Client: How does an antibody grip a mostly helical surface that mixes acidic, basic and greasy side chains? My target is a phage tail protein: MKNLKAALLAPRAHVKAVEIFGTAVNLRRMTATELMDLEDAVEKLSEAGNGREASRLNVQIVLDCLVDDKGKPIPAGDLPTAEELMDTHDNATIIAAINLVKRHSIGTLEDAEKN
My starting Fv is: VH: QVQLQESGPGLVKPSETLSLTCTVSGGFDNALLAAWGWIRQPPGKGLEWIGSIYLWGGSAYNPSLKSRVTISVDTSKNQFSLKMNSMTAADTAVYYCARFRVRLKPSPPHGLDQYVDYWGQGTLVTVSS VL: QSALTQPPSVSGAPGQRVAISCTGSSANIGAGYSVHWYQQLPRTAPKLLIYGNNKRPSGVPDRFSGSQSGTSASLVITGLQPEDEADYFCQSYESGSYAVVFGTGTKVTVL

Folding the sequences together gives this model.
Amino acid sequence: MKNLKAALLAPRAHVKAVEIFGTAVNLRRMTATELMDLEDAVEKLSEAGNGREASRLNVQIVLDCLVDDKGKPIPAGDLPTAEELMDTHDNATIIAAINLVKRHSIGTLEDAEKN
Amino acid sequence: QVQLQESGPGLVKPSETLSLTCTVSGGFDNALLAAWGWIRQPPGKGLEWIGSIYLWGGSAYNPSLKSRVTISVDTSKNQFSLKMNSMTAADTAVYYCARFRVRLKPSPPHGLDQYVDYWGQGTLVTVSS
Amino acid sequence: QSALTQPPSVSGAPGQRVAISCTGSSANIGAGYSVHWYQQLPRTAPKLLIYGNNKRPSGVPDRFSGSQSGTSASLVITGLQPEDEADYFCQSYESGSYAVVFGTGTKVTVL
Repeated sequence: MKNLKAALLAPRAHVKAVEIFGTAVNLRRMTATELMDLEDAVEKLSEAGNGREASRLNVQIVLDCLVDDKGKPIPAGDLPTAEELMDTHDNATIIAAINLVKRHSIGTLEDAEKN
Repeated sequence: QVQLQESGPGLVKPSETLSLTCTVSGGFDNALLAAWGWIRQPPGKGLEWIGSIYLWGGSAYNPSLKSRVTISVDTSKNQFSLKMNSMTAADTAVYYCARFRVRLKPSPPHGLDQYVDYWGQGTLVTVSS
Repeated sequence: QSALTQPPSVSGAPGQRVAISCTGSSANIGAGYSVHWYQQLPRTAPKLLIYGNNKRPSGVPDRFSGSQSGTSASLVITGLQPEDEADYFCQSYESGSYAVVFGTGTKVTVL
């Protein structure tokens, strides 16, 4: 290996095709840093009584996890904002999308044993 | 503020199935990574985790109870439930529903820190003939 | 499943310091899982006292502190008050069994 650092940093794509917002999309997994940062931010916002912004961050992570059919990031200009999604869709639809991303990134409480 | 309230029978006959429901006031909040579960405490004794479930349906159970326990979620009713088969006198306890906050450990290997940030008030279940 | 070991009781006079140990193993505390603490007043549900080894939720007085080292943890109460008389439970997670594990519990008596 010419460059061990580059090899260790090479992403391992775990892309899953799902349906969110009535639309077929591809999801990557969150990185460990993204998951930790999201949960830290949501915790602080919830403690401060800012539930709307906490919810917006969860919707934003759904958008951040969208990739094209080759697993490449989708440009932000080709996506709605998190606020546009929250203004358009009912709460059950928003929750379903968040759950699919979290299931793909985190799995079930016992999935680690089987994988 | 999240409030959790247990409901179900206080008396169960031996060999029968316990069925408890927990109502989440104001509904489930999916902004925080959380699991929803059950903990019991026999009178004068310690706490025993029964099991937990994510809203997306992933569950885990105490290995010593797993063969006879099922936890389920009904998001349309803002409820989650416990069924425990084959009850015996040893199952007499106060049963608590709980919200478990779930956090990824800061360092590998992969693991999920869990702690209870909200407890229900508890409901005593007595197993007696 | 495994329980975390705590002393059955500790006592102190008002104003004094008491410490409660929580002893685990390499499969739980020693594997890097945090220790959390709950206070249970008589005939009430437990409530969260300390999480993430040493963090206090809003509303918990700073006379409660937690620490962790190796396979063990400690809850310290300084300036002991009569209302601190309660049962205290530690809690962690055990990787091999995918289980939440509680300590055996400690009764704090204020003399």

Consultant: It has to cover the greasy patches while finding partners for the charges it buries. The structures and binding effects here are computed and would need experiments to confirm. Numbering runs sequentially along each chain; H: and L: mark the antibody's heavy and light chains, and unprefixed residues are the target's.

Client: H:Leu33 contacts Glu39 and Ile106, and H:Leu104 lies against Ala32, Leu35 and Met36. Does changing H:Leu33 to Asn and H:Leu104 to His hold the target more firmly?

Consultant: No, the predicted grip is about as firm, so the start remains the running best. Both new residues hydrogen-bond to Glu39, and H:His104 touches Leu35 and Ile106. Polar gains may offset lost greasy contact.

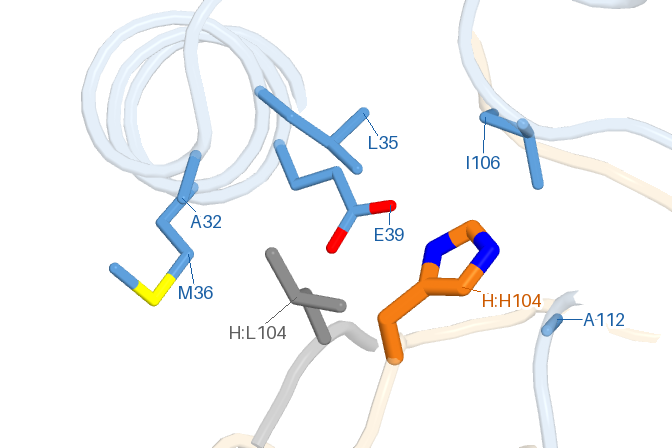
H:Leu104 to His near Leu35, Glu39 and Ile106, with the old side chain gray, the new orange and target residues blue. Each close-up shows one of several predicted models, with close polar atoms joined by dashes; the text counts only contacts that most of the models share.

Client: H:Tyr54 rests on Leu109, and H:Trp56 spans Asn99, Lys102 and Arg103. How does a candidate with H:Tyr54 to Val and H:Trp56 to Leu compare?

Consultant: Its predicted affinity falls short of the running best. No reliable pose emerges; losing two broad rings plausibly costs packing, but neither change is isolated.

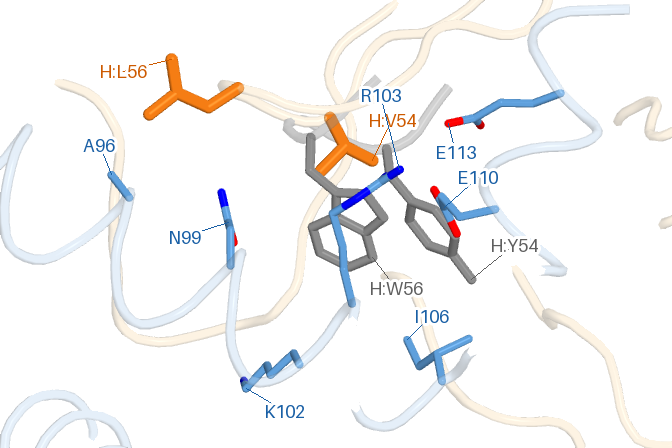
H:Tyr54 to Val and H:Trp56 to Leu, with Asn99, Lys102, Arg103 and Ile106.

Client: H:Ser52 has no steady contact, while L:Tyr98 leans on Glu113. What are H:Ser52 to Thr and L:Tyr98 to Ile likely to do to binding?

Consultant: Likely diminish it. The modelled placement is too uncertain to show which change matters.

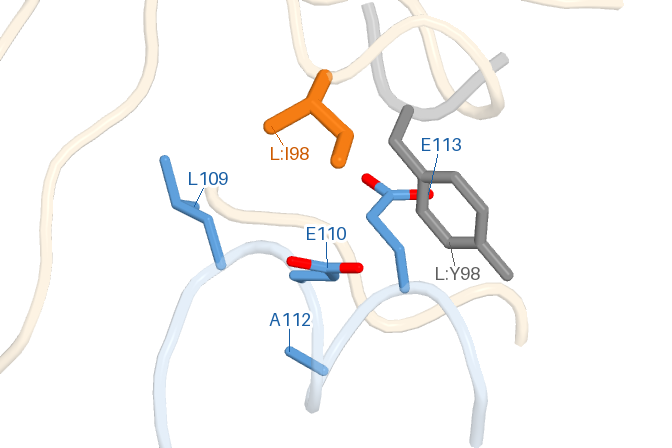
L:Tyr98 to Ile, with Leu109, Glu110 and Glu113.

Client: H:Ile53 makes no lasting contact, and H:Ala60 grazes Leu109. Do H:Ile53 to Thr and H:Ala60 to Asp hurt?

Consultant: Yes, they hurt predicted binding. A carboxylate might sit badly beside Leu109, but there is no dependable pose to check.

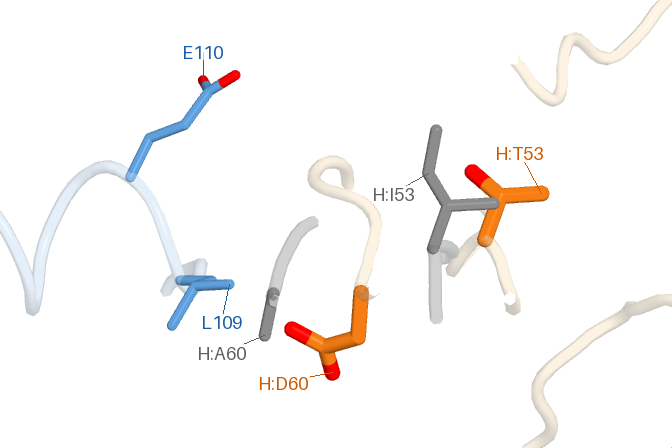
H:Ile53 to Thr and H:Ala60 to Asp, with Leu109 and Glu110.

Client: H:Gly58 brushes Arg103 and Leu109. If I introduce H:Gly58 to Tyr, does binding go down?

Consultant: Yes, it is predicted to drop, and the pose is uncertain. This CDR-H2 turn may need glycine's flexibility or lack room for a ring.

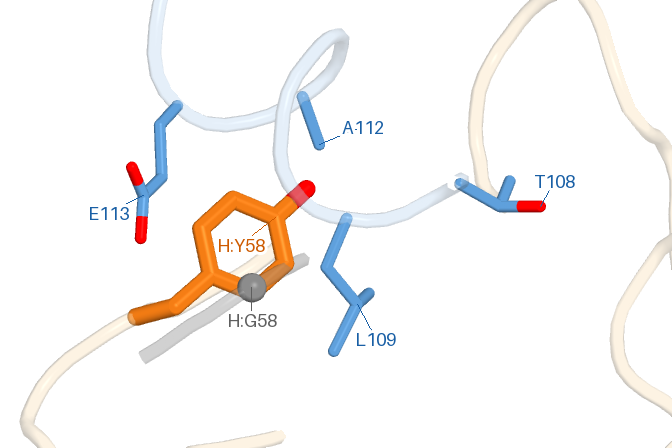
H:Gly58 to Tyr, with Thr108, Leu109 and Ala112.

Client: Besides packing, H:Trp56 hydrogen-bonds to Arg103 and the Gly107 backbone. Is binding better with H:Trp56 to Ser plus H:Ser52 to Met, at that noncontacting position?

Consultant: No, it is computed to be worse, with no trustworthy pose. Serine cannot cover what the indole did, though methionine may also contribute.

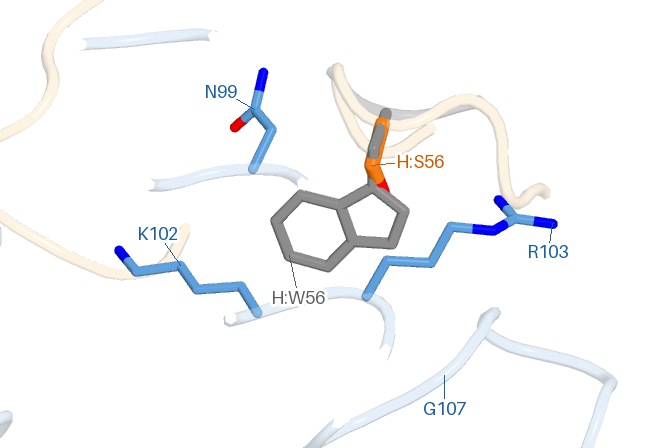
H:Trp56 to Ser, laid onto the earlier pose, with Asn99, Lys102, Arg103 and Gly107.

Client: H:Gly57 has no steady contact. I'm curious whether H:Gly57 to Thr leaves the target more firmly bound.

Consultant: Yes, more firmly in the prediction, making this the running best. Threonine packs against Leu109, probably adding nonpolar contact where glycine offered none. H:His110 also reaches Asn115.

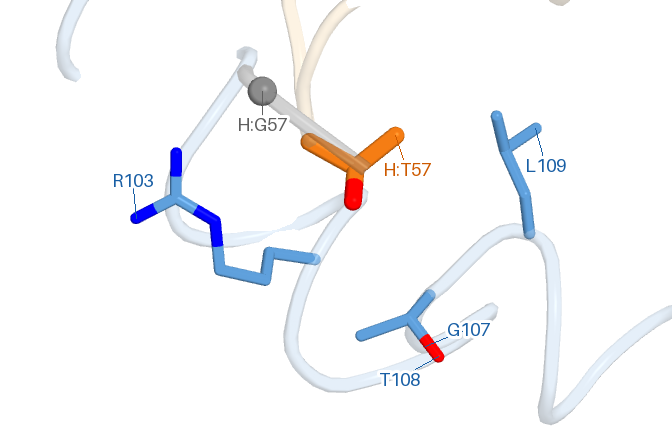
H:Gly57 to Thr, with Arg103, Gly107, Thr108 and Leu109.

Client: H:Leu32 now bonds to Lys102 through its backbone, and H:Leu55 skims Ile95 and Asn99. How do H:Leu32 to Phe and H:Leu55 to Asp compare with the running best?

Consultant: Together they far outperform it in predicted affinity, and both carry forward. H:Phe32 keeps the backbone bond and nestles among Met30, Leu35, Leu38 and Lys102. H:Asp55 forms a salt bridge with Lys102 and a backbone bond to Asn99. Filling a greasy hollow and pairing a charge could both help; their shares are unknown.

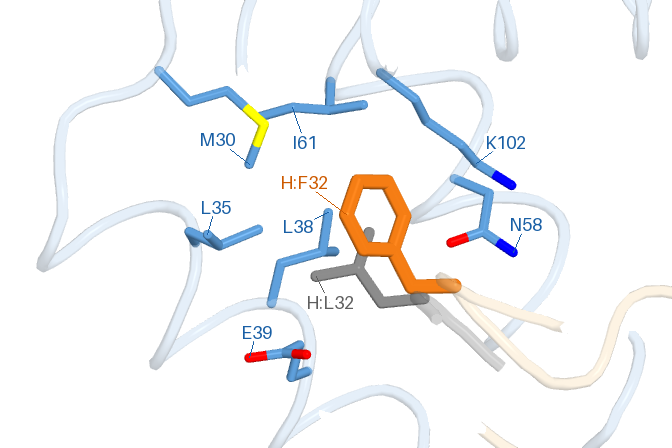
H:Leu32 to Phe, with Met30, Leu35, Leu38, Ile61 and Lys102.

Client: H:Leu104 now touches Leu35 and Ile106, with a backbone bond to Glu39. What is H:Leu104 to Tyr likely to do?

Consultant: Likely enhance binding, so it joins the running best. Tyrosine retains those contacts, adds Ala112 and hydrogen-bonds to the Asn115 backbone. Its reach, longer than leucine's or histidine's, may be the advantage.

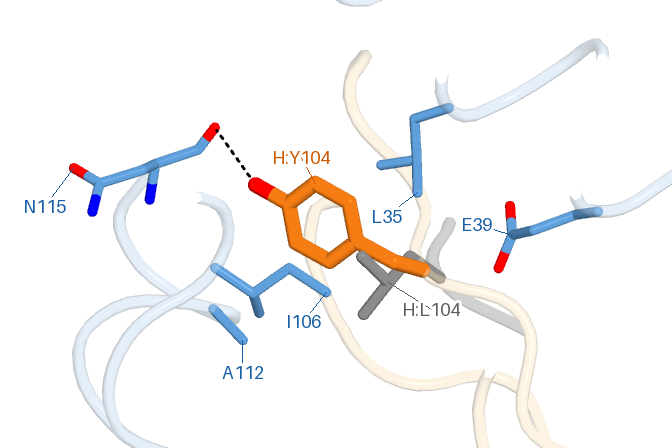
H:Leu104 to Tyr, with Leu35, Glu39, Ile106, Ala112 and Asn115.

Client: H:Thr57 sits against Leu109. Does H:Thr57 to Ser hurt?

Consultant: Yes, predicted binding suffers. Serine hydrogen-bonds to Leu109's backbone but loses the packing. Since threonine also beat glycine, its methyl group seems to matter.

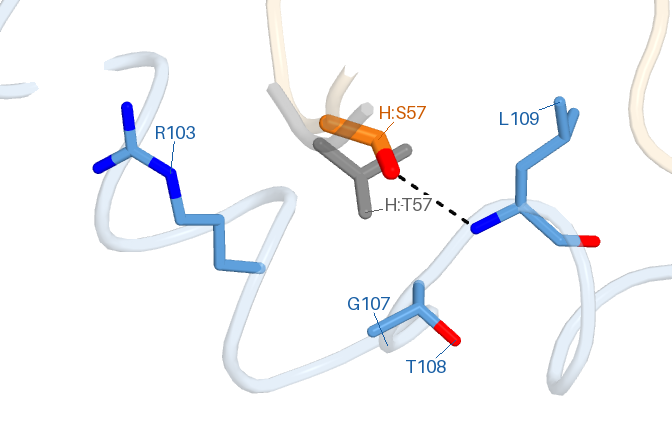
H:Thr57 to Ser, with Gly107, Thr108 and Leu109.

Client: Neither H:Phe28 nor H:Asp117 touches the target consistently. With H:Phe28 to Tyr and H:Asp117 to Arg, does binding go down?

Consultant: No, it is expected to go up, and both enter the running best. H:Tyr28 packs on Ile95, and H:Arg117 forms a salt bridge with Glu47. Reversing the charge plausibly suits that acidic helix, but either change could be responsible.

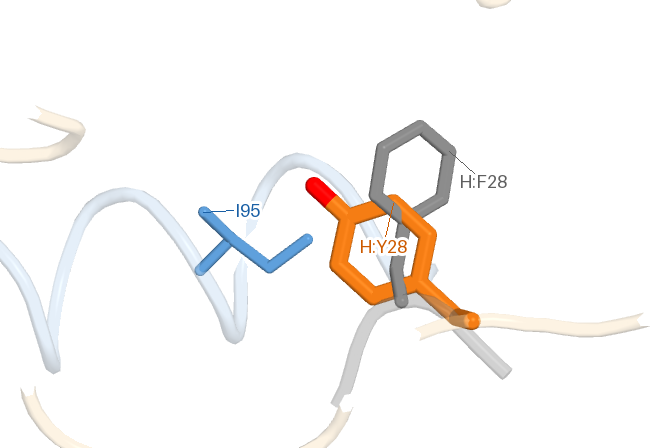
H:Phe28 to Tyr, with Ile95.

Client: H:Pro108 has no regular partner on the target. Is binding better with H:Pro108 to Ser?

Consultant: No, worse in the model. Serine finds no partner either, while H:Arg101 loses Ser46 and Glu47. Proline may help hold CDR-H3 in shape.

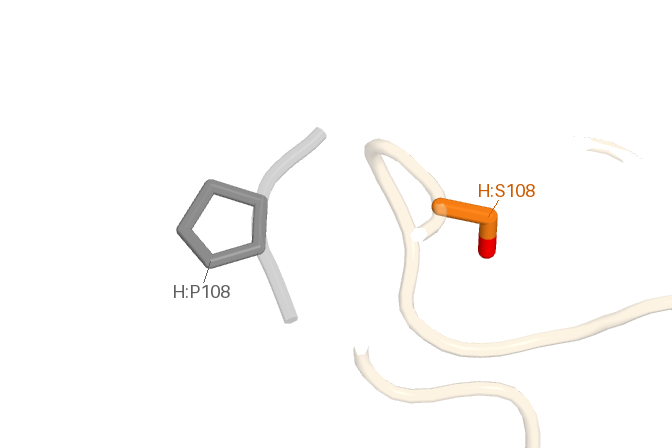
H:Pro108 to Ser, with the old binder laid onto the new pose and no target residue close enough to draw.

Client: H:Trp56 now covers Ile106 as well as Asn99, Lys102 and Arg103. Does H:Trp56 to Asp leave the target more firmly bound?

Consultant: No, far less firmly by prediction. Aspartate makes no stable contact despite the basic residues there, the pose shifts, and H:Tyr54 leaves Leu109. This single change suggests the indole is an anchor, consistent with the leucine and serine candidates.

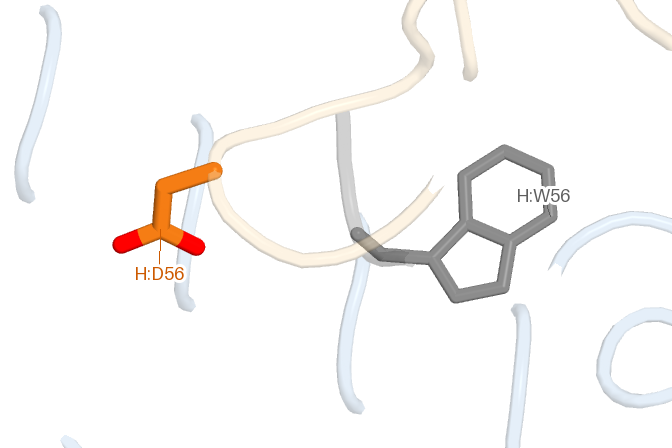
H:Trp56 to Asp, with the old binder laid onto the new pose and no target residue within drawing range.

Client: L:Ser95 only just reaches Glu113. How does L:Ser95 to Asp compare?

Consultant: It falls short in computed affinity. The new carboxylate lies near Glu113 and probably repels it; H:His110 also loses its contact there.

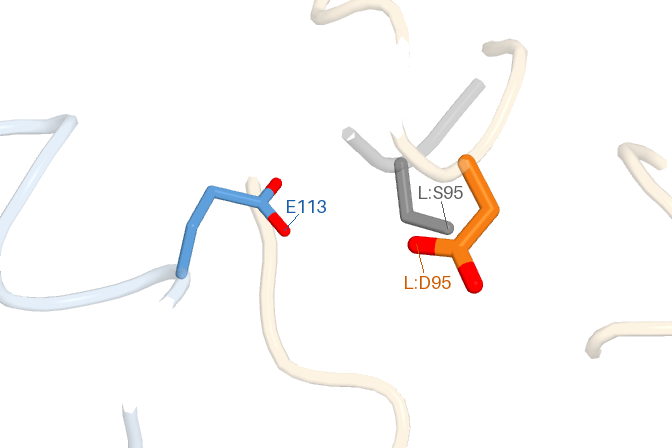
L:Ser95 to Asp, with Glu113.

Client: H:Pro109 has no steady contact, and L:Tyr98 now lies across Leu109, Glu110 and Glu113. What are H:Pro109 to Ser and L:Tyr98 to Arg likely to do?

Consultant: Likely weaken binding. Arginine gains a salt bridge with Glu113 but gives up Leu109 and Glu110, and serine makes no steady contact. Lost ring packing or a looser CDR-H3 could explain it.

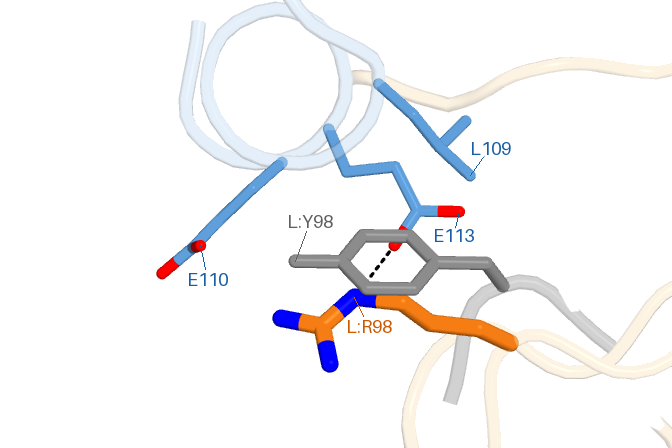
L:Tyr98 to Arg, with Leu109, Glu110 and Glu113.

Client: Which design comes out best overall?

Consultant: The one combining H:Phe28 to Tyr, H:Leu32 to Phe, H:Leu55 to Asp, H:Gly57 to Thr, H:Leu104 to Tyr and H:Asp117 to Arg. It is predicted to bind far better than the start, with a confidently modelled interface: VH: QVQLQESGPGLVKPSETLSLTCTVSGGYDNAFLAAWGWIRQPPGKGLEWIGSIYDWTGSAYNPSLKSRVTISVDTSKNQFSLKMNSMTAADTAVYYCARFRVRYKPSPPHGLDQYVRYWGQGTLVTVSS VL: QSALTQPPSVSGAPGQRVAISCTGSSANIGAGYSVHWYQQLPRTAPKLLIYGNNKRPSGVPDRFSGSQSGTSASLVITGLQPEDEADYFCQSYESGSYAVVFGTGTKVTVL

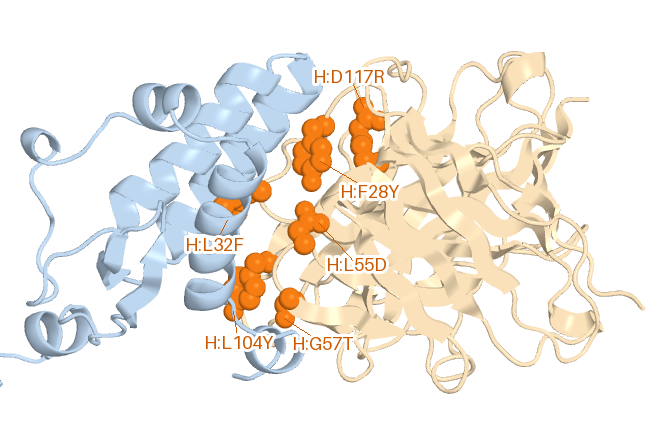
The final complex, target pale blue and binder pale orange, with side chains that differ from the start as orange spheres.

Client: So what does this target want?

Consultant: The predictions favor aromatic rings on its nonpolar surfaces: H:Trp56 across Lys102, Arg103 and Ile106, H:Phe32 among Met30, Leu35, Leu38 and Ile61, and H:Tyr104 between Leu35 and Ala112. Leu109 suits packing from H:Thr57, H:Tyr54 and L:Tyr98. The acidic Glu39, Asp40, Glu43 and Glu47 pair with positive charges from H:Arg101, H:Arg103, H:Arg117 and L:Lys55. Support for H:Phe32, H:Arg117, H:Tyr28 and H:Asp55 comes only from paired changes, and the last keeps its Asn99 bond but not its salt bridge in the final model.

The predictions argue against shrinking H:Trp56, placing an acid beside Glu113, putting a ring at H:Gly58, or replacing H:Pro108 with serine. They also caution against trading packing on Leu109 for a lone polar contact.